The target is large ribosomal subunit protein uL24 from Verrucomicrobiota.

Target sequence: MKKRGQKKCIVPLKKFPVKRGDEVIVISGSERGKKGKVLQVLREKSKVIVEGIRMMKKAVRPTQENPQGGIIEKEAPISISNVMIFSRWEERQKKKKSASTTEA

Starting nanobody, numbered sequentially along the chain: DVQLVESGGGLVQPGGSLRLSCAASGDTSSIFAMGWYRQAPGKQRELVATIFVGGVTIYADSVKGRFTISRDNAKNTVYLQMNSLRPEDTAVYYCNAEIIYNPDDSIDYWGQGTLVTVSS

All structures and effects on binding described here come from computation, and none has been measured in an experiment.

## Mutant 1: p.Phe52Tyr/p.Glu98Tyr

With p.Phe52Tyr/p.Glu98Tyr, predicted affinity falls. In the parent (the best design so far, here the starting nanobody), CDR2's Phe52 rests against target Ile25, Gly33 and Trp89. CDR3's Glu98 hydrogen-bonds to target Trp89 and Gln93 and forms salt bridges with Arg92 and Lys96.

The mutant cannot be placed reliably on the target. Losing a negative charge beside basic residues is a plausible cause, but the two substitutions cannot be judged separately.

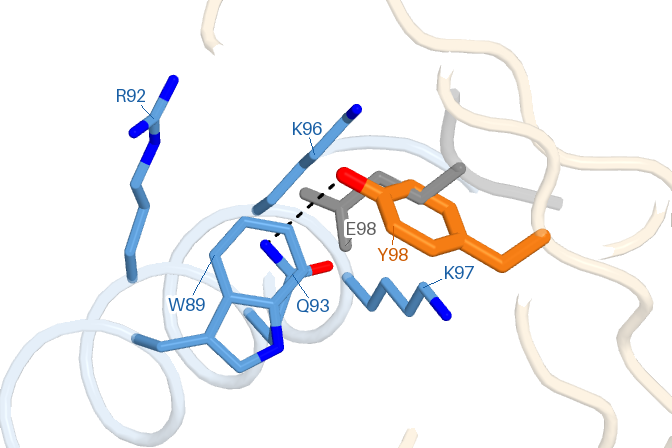
The p.Glu98Tyr site near target Trp89, Arg92, Gln93 and Lys96, with the old side chain gray, the new one orange and target residues blue. Here and below, any dashes link polar atoms that lie close in one sampled model; some don't hold up in repeat predictions, and the text doesn't count them.

## Mutant 2: p.Ser30Gly/p.Ile100Pro

Predicted affinity is essentially unchanged by p.Ser30Gly/p.Ile100Pro. In CDR1, Ser30 makes a backbone hydrogen bond to target Arg32, which Gly30 only grazes. In CDR3, Ile100's packing against target Ile27 dwindles to a light touch with proline. Framework Gln44 gains contact with target Lys97, perhaps offsetting these losses. The parent stays.

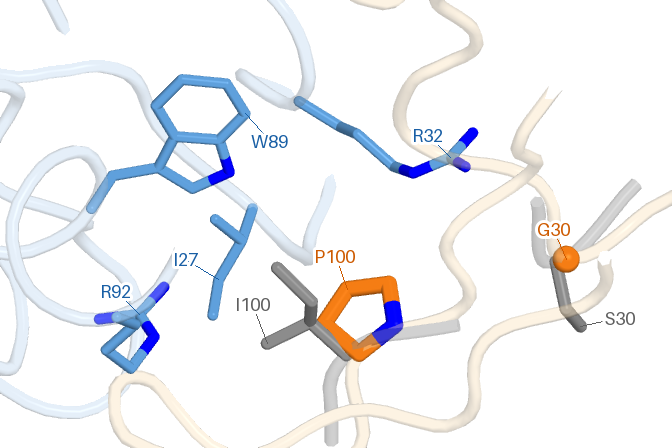
The p.Ser30Gly/p.Ile100Pro sites with target Ile27, Arg32, Trp89 and Arg92.

## Mutant 3: p.Val53Ala/p.Ile100Thr

The pair p.Val53Ala/p.Ile100Thr makes no real difference to predicted binding. CDR2's Val53 leans on target Arg32, while the shorter alanine has no lasting contact. Thr100 leaves target Ile27 and just brushes Arg32, and the binder's Glu98 loses its salt bridge to target Arg92. These contacts appear dispensable in this pose, though nothing is gained and the parent is retained.

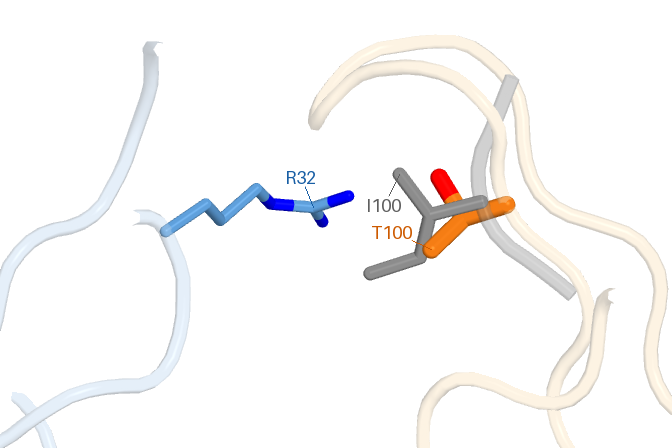
The p.Ile100Thr site and target Arg32, with the parent superimposed on the mutant's pose.

## Mutant 4: p.Asn102Tyr/p.Asp105Ser

Two CDR3 substitutions, p.Asn102Tyr/p.Asp105Ser, are predicted to improve binding. Asn102 only skims target Ile27 and Ser81, whereas the longer tyrosine lies against Ser28 and hydrogen-bonds to Ser81 and Asn82. Asp105 has no stable partner, and its serine replacement lightly touches the target from Ile10 to Leu13.

The pose also shifts. Target Trp89 now packs with the binder's Glu98 and Ile100 instead of Thr50 and Ile58, and loses its hydrogen bond to Glu98. The binder's Phe32 reaches target Gly33. Tyrosine's pairing of a ring and a hydroxyl may suit its polar surroundings, but neither substitution can take sole credit. This mutant becomes the parent.

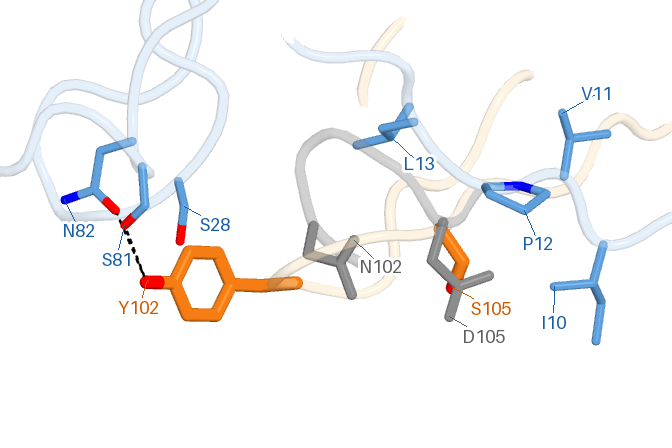
The p.Asn102Tyr/p.Asp105Ser sites with target Ile10 to Leu13, Ser28, Ser81 and Asn82, with the earlier binder overlaid on the new pose.

## Mutant 5: p.Ser29Tyr/p.Ile100Val

Predicted affinity falls sharply with p.Ser29Tyr/p.Ile100Val. In the parent, CDR1's Ser29 sits at the fringe of target Arg32, and Ile100 nestles against target Ile27 and Trp89. The mutant has no dependable pose. Tyrosine might crowd the interface edge, or valine might be too short for the hydrophobic contact, but neither idea is tested alone.

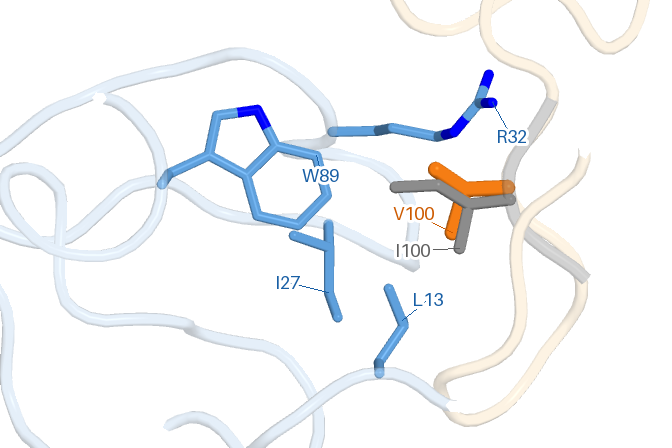
The p.Ile100Val site with target Leu13, Ile27, Arg32 and Trp89, shown in the parent's pose.

## Mutant 6: p.Ile100Val/p.Tyr109Leu

The combination p.Ile100Val/p.Tyr109Leu is predicted to impair binding severely. It alters both Ile100 and another CDR3 residue, Tyr109, which lies against target Lys8. Again, the modelled complex is too uncertain to read.

Valine at 100 is shared with the previous mutant, which makes it a suspect, though it always has a partner substitution. Proline and threonine were tolerated there in the starting design, so any need for isoleucine may belong to the shifted pose.

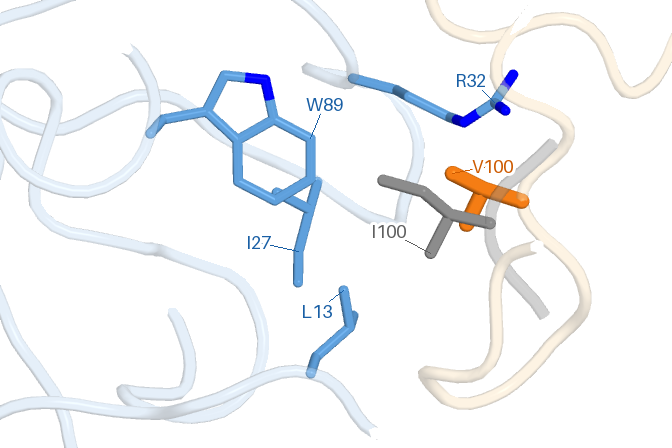
The p.Ile100Val site, overlaid on the parent's pose, with target Leu13, Ile27, Arg32 and Trp89.

## Mutant 7: p.Tyr102Phe/p.Ser106Asp

Introducing p.Tyr102Phe/p.Ser106Asp into CDR3 lowers predicted affinity. Phenylalanine lacks tyrosine's hydroxyl, and residue 102 loses its hydrogen bonds to target Ser81 and Asn82 along with its packing on Ser28. Ser106 bonds backbone to backbone with target Val11 and hydrogen-bonds to Arg92, while Asp106 trades these for a salt bridge to Arg92.

As the pose shifts, the binder's Asp104 loses a backbone bond to target Leu13, and Ile107 leaves target Ile10. The new charge pair apparently cannot pay for the loosened loop.

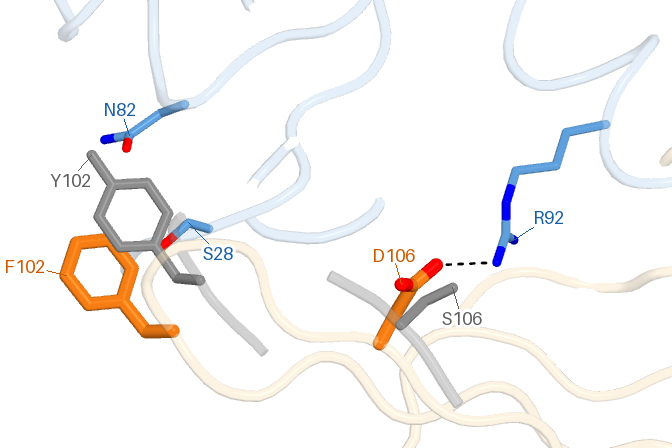
The p.Tyr102Phe/p.Ser106Asp sites with target Ser28, Asn82 and Arg92, with the parent laid over the mutant's pose.

## Mutant 8: p.Ile100Ala/p.Ser105Gly

Here p.Ile100Ala/p.Ser105Gly is predicted to impair binding. The nanobody adopts a different pose, in which Ala100 gives up isoleucine's contacts with target Ile27 and Trp89 and merely grazes Arg32. Residue 105 moves from the target's Ile10 to Leu13 stretch to make a backbone hydrogen bond with Arg32. Less hydrophobic bulk and a more flexible glycine could each unsettle CDR3.

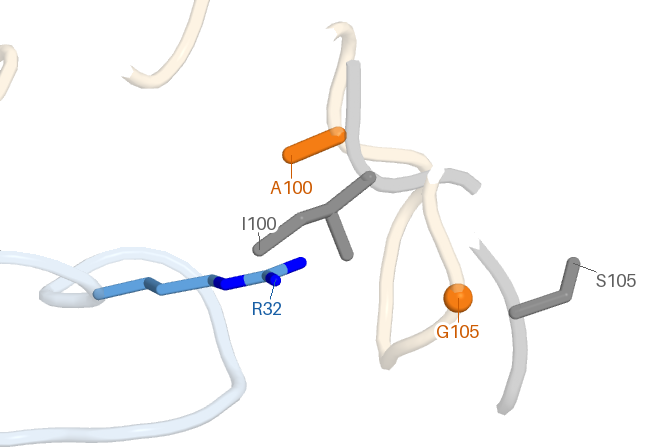
The p.Ile100Ala/p.Ser105Gly sites and target Arg32, with the parent superimposed on the mutant's pose.

## Mutant 9: p.Gly54Asn

A single CDR2 substitution, p.Gly54Asn, causes a large drop in predicted affinity. Gly54 has only glancing contact with target Gly33, and the mutant yields no trustworthy pose. So light a contact does not explain the drop. There may be no room for a side chain, or the loop may need a backbone shape that glycine adopts most easily.

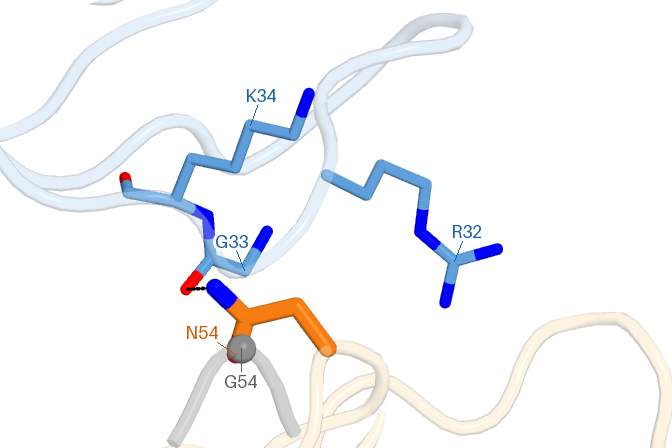
The p.Gly54Asn site beside target Arg32, Gly33 and Lys34.

## Mutant 10: p.Asn96Glu

Predicted affinity falls with p.Asn96Glu, at the base of CDR3. Asparagine hydrogen-bonds to target Lys96, and glutamate packs against that lysine and forms a salt bridge. Farther along the loop, Tyr102 loses its hydrogen bond to target Ser81.

The parent's Glu98 and Asp108 already lie near this lysine, so another acid may bring repulsion as well as attraction.

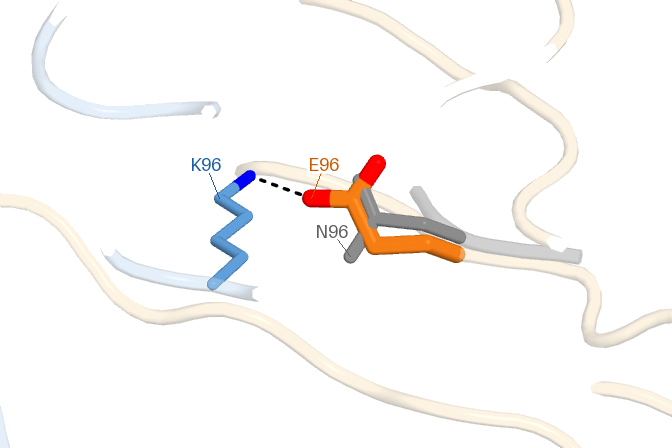
The p.Asn96Glu site and target Lys96.

## Mutant 11: p.Tyr109Gly

On its own, p.Tyr109Gly is predicted to impair binding. Glycine cannot replace the ring's contact with target Lys8, and the pose shifts. Target Trp89 regains its original packing with the binder's Thr50 and Ile58 and its hydrogen bond to Glu98, but stops packing with Glu98 and Ile100. The binder's Phe32 leaves target Gly33.

These changes undo much of the rearrangement seen in mutant 4, suggesting that Tyr109 helps hold that particular pose.

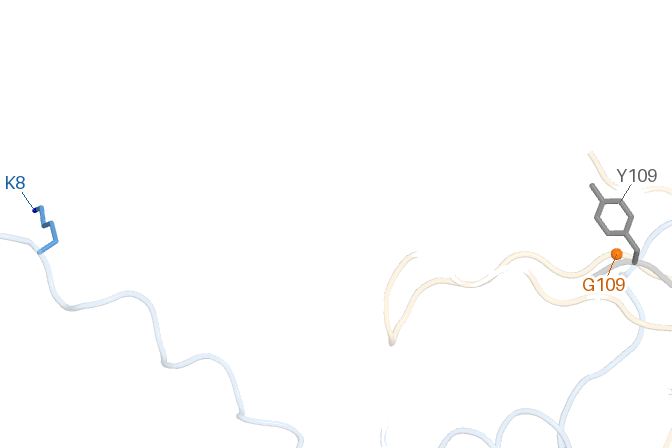
The p.Tyr109Gly site and target Lys8.

## Mutant 12: p.Phe52Ala

With p.Phe52Ala in CDR2, predicted affinity rises. The parent's phenylalanine touches target Ile25, Trp89 and Gln93, while alanine keeps only Trp89. The nanobody resettles: Thr50 and Ile58 meet target Gln93, and Ile58 moves from target Phe86 to Trp89. The binder's Glu98 and Ile100 no longer pack against that tryptophan.

The ring may have been propping its neighbors away from the target helix. That would also fit the result with bulky tyrosine in mutant 1, although Glu98 changed there too. The alanine mutant is the new parent.

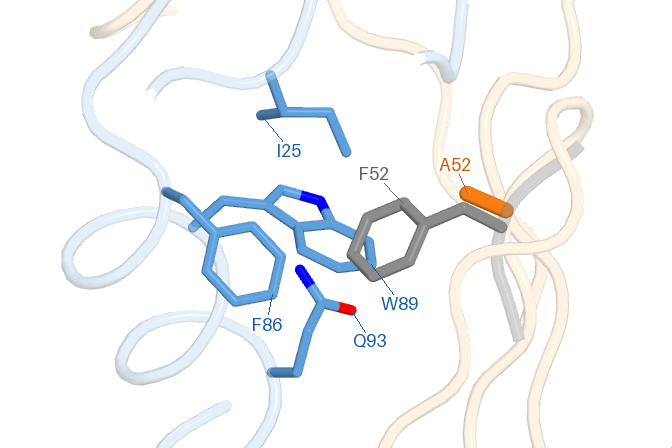
The p.Phe52Ala site with target Ile25, Phe86, Trp89 and Gln93.

## Mutant 13: p.Tyr102Trp

Predicted binding holds steady with p.Tyr102Trp. In the current pose, Tyr102 has lost its earlier hydrogen bonds and just brushes target Ile27. Tryptophan spreads over target Ile27, Ile80 and Ser81 and hydrogen-bonds to the Ile80 backbone.

The binder's Asp104 gains a backbone bond to target Arg92, but Pro103 lifts off target Ile27 and Met84. Gains and losses seem to cancel, and tyrosine stays.

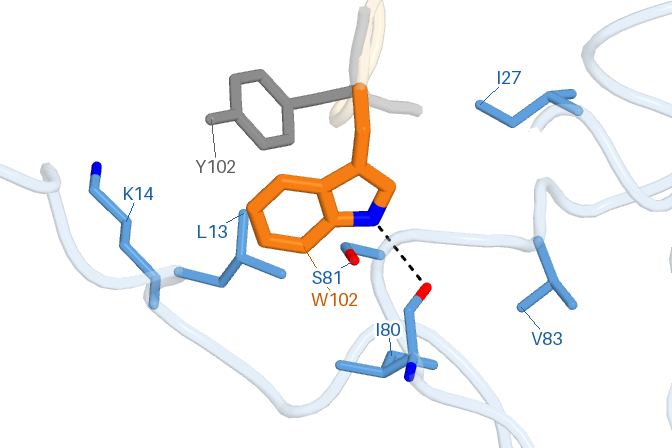
The p.Tyr102Trp site with target Ile27, Ile80 and Ser81.

## Mutant 14: p.Ala52Thr

The substitution p.Ala52Thr is predicted to improve binding. Threonine preserves alanine's contact with target Trp89, packs against Gly33 and hydrogen-bonds to that glycine's backbone. Nearby, the binder's Val56 gains contact with target Lys34.

Glycine leaves the target's main chain accessible, and threonine probably suits the spot by offering a hydroxyl without the bulk of a ring. This mutant takes over as the parent.

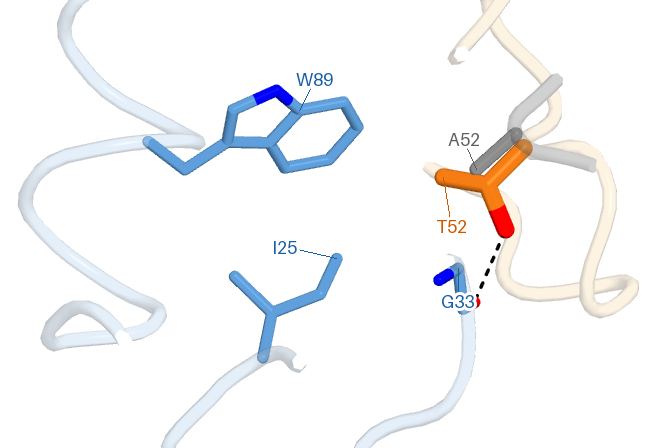
The p.Ala52Thr site with target Ile25, Gly33 and Trp89.

## Mutant 15: p.Ile107Gln/p.Asp108Gln

No clear change in predicted affinity follows p.Ile107Gln/p.Asp108Gln in CDR3. Residue 107 has no persistent target contact in either form. Gln108 still lies against target Lys96 but loses aspartate's salt bridge, while gaining a backbone hydrogen bond to target Thr101. The charge at 108 appears replaceable, and the parent is kept.

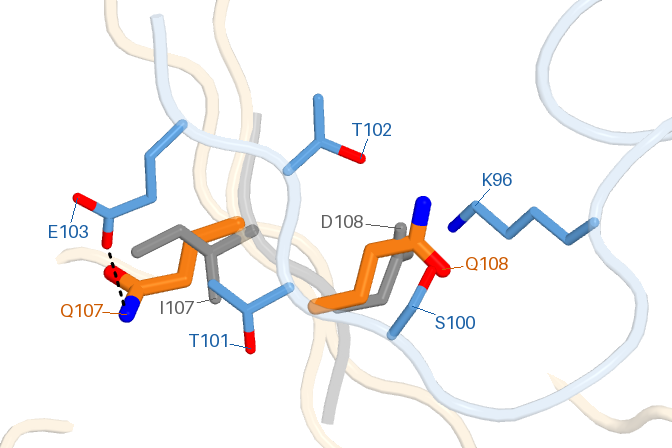
The p.Ile107Gln/p.Asp108Gln sites with target Lys96 and Ser100 to Glu103.

## Mutant 16: p.Val56Gln

In CDR2, p.Val56Gln leaves predicted affinity about level. Valine touches target Lys34, Lys35 and Phe86. Glutamine keeps Lys35 and Phe86, and the binder's Thr50 picks up target Trp89. The site seems to accept a polar side chain whose carbons can still pack, but valine remains in the parent.

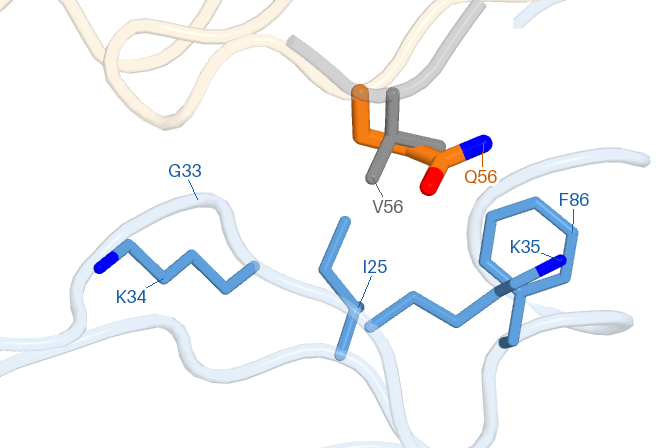
The p.Val56Gln site with target Lys34, Lys35 and Phe86.

## Mutant 17: p.Val53Thr

The prediction for p.Val53Thr is that binding neither improves nor suffers. Threonine, similar in shape to valine, exchanges packing against target Arg32 for a hydrogen bond to its backbone. That bond may only repay the cost of taking a hydroxyl out of water. The substitution is not carried forward.

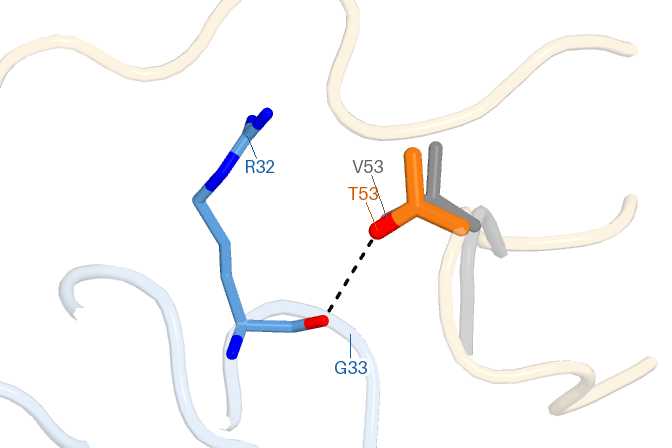
The p.Val53Thr site with target Arg32 and Gly33.

## Mutant 18: p.Tyr109Val

Predicted affinity scarcely moves with p.Tyr109Val. Neither residue holds a contact with the target, though framework Arg45 loses its packing against target Lys97. Glycine was costly here when Tyr109 touched target Lys8, but that contact is absent in the present parent, which probably explains the tolerance. Tyrosine is retained.

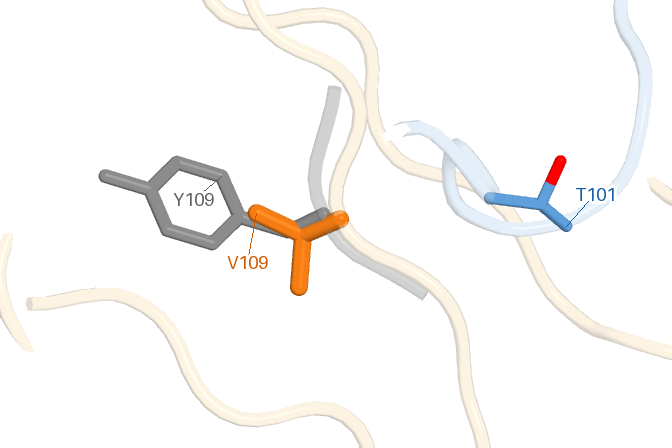
The p.Tyr109Val site and target Thr101.

## Mutant 19: p.Val53Leu

With p.Val53Leu, predicted binding is much the same. Leucine keeps valine's contact with target Arg32 and extends to Gly33. Alanine (in a double mutant), threonine and leucine have all been neutral here, suggesting a permissive position. The parent stands.

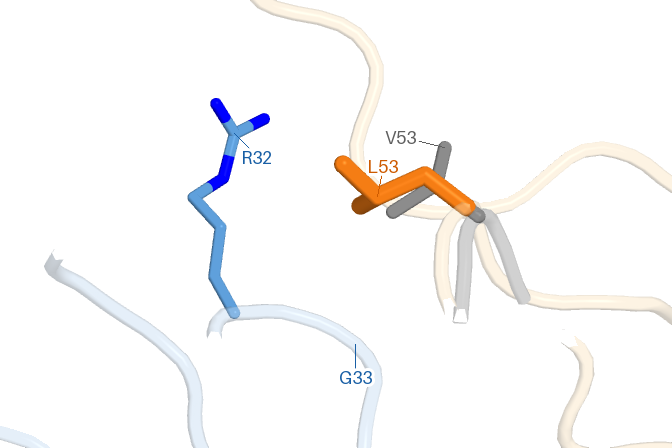
The p.Val53Leu site with target Arg32 and Gly33.

## What this target wants

The best design is mutant 14, which carries p.Phe52Thr/p.Asn102Tyr/p.Asp105Ser relative to the start. Its predicted affinity is far higher, and its interface is modelled with confidence.

Final sequence: DVQLVESGGGLVQPGGSLRLSCAASGDTSSIFAMGWYRQAPGKQRELVATITVGGVTIYADSVKGRFTISRDNAKNTVYLQMNSLRPEDTAVYYCNAEIIYYPDSSIDYWGQGTLVTVSS

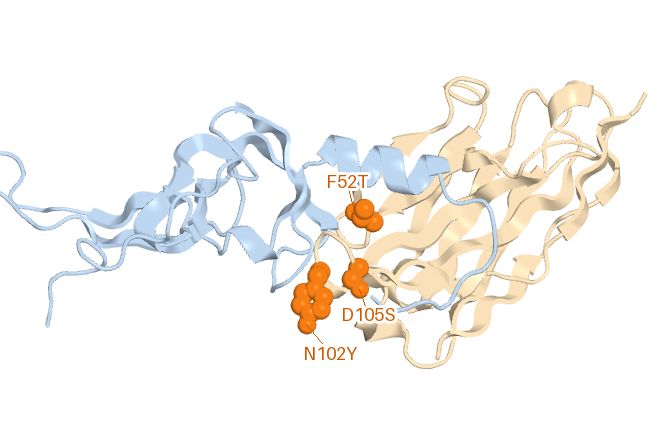
The final complex, with the target pale blue, the binder pale orange and the side chains from p.Phe52Thr/p.Asn102Tyr/p.Asp105Ser as orange spheres.

The predictions favor hydrophobic cover for the target's Ile25, Ile27, Met84, Phe86 and Trp89, shared among the binder's Phe32, Ile58, Ile100 and Pro103. At binder position 52 they favor a small residue, with threonine the best tried, able to touch target Trp89 and bond to the Gly33 backbone. Alongside, the CDR1 backbone holds target Arg32.

Target Gln93 and Lys96 take polar partners. The binder's Tyr37 bonds to the Gln93 backbone, neutral Asn96 bonds to the lysine, and acidic Glu98 engages both. Framework Gln44, Arg45, Leu47 and Trp110 extend the contact along the target's lysine-rich end. Many of these residues were never varied alone, so their roles are inferred from the structure.

The predictions also favor Tyr102 with Ser105, though only as a pair and in an earlier pose, since neither is a firm contact in the final model. Binder positions 53, 56 and 107 to 109 accept the substitutions tried in the final design without predicted gain.

They argue against a bulky ring at binder position 52, asparagine in place of Gly54, an extra acid at 96 and, less certainly, shortening Ile100. A new salt bridge or hydrogen bond is not enough to raise predicted affinity here, and is best judged together with what the rest of the interface gives up.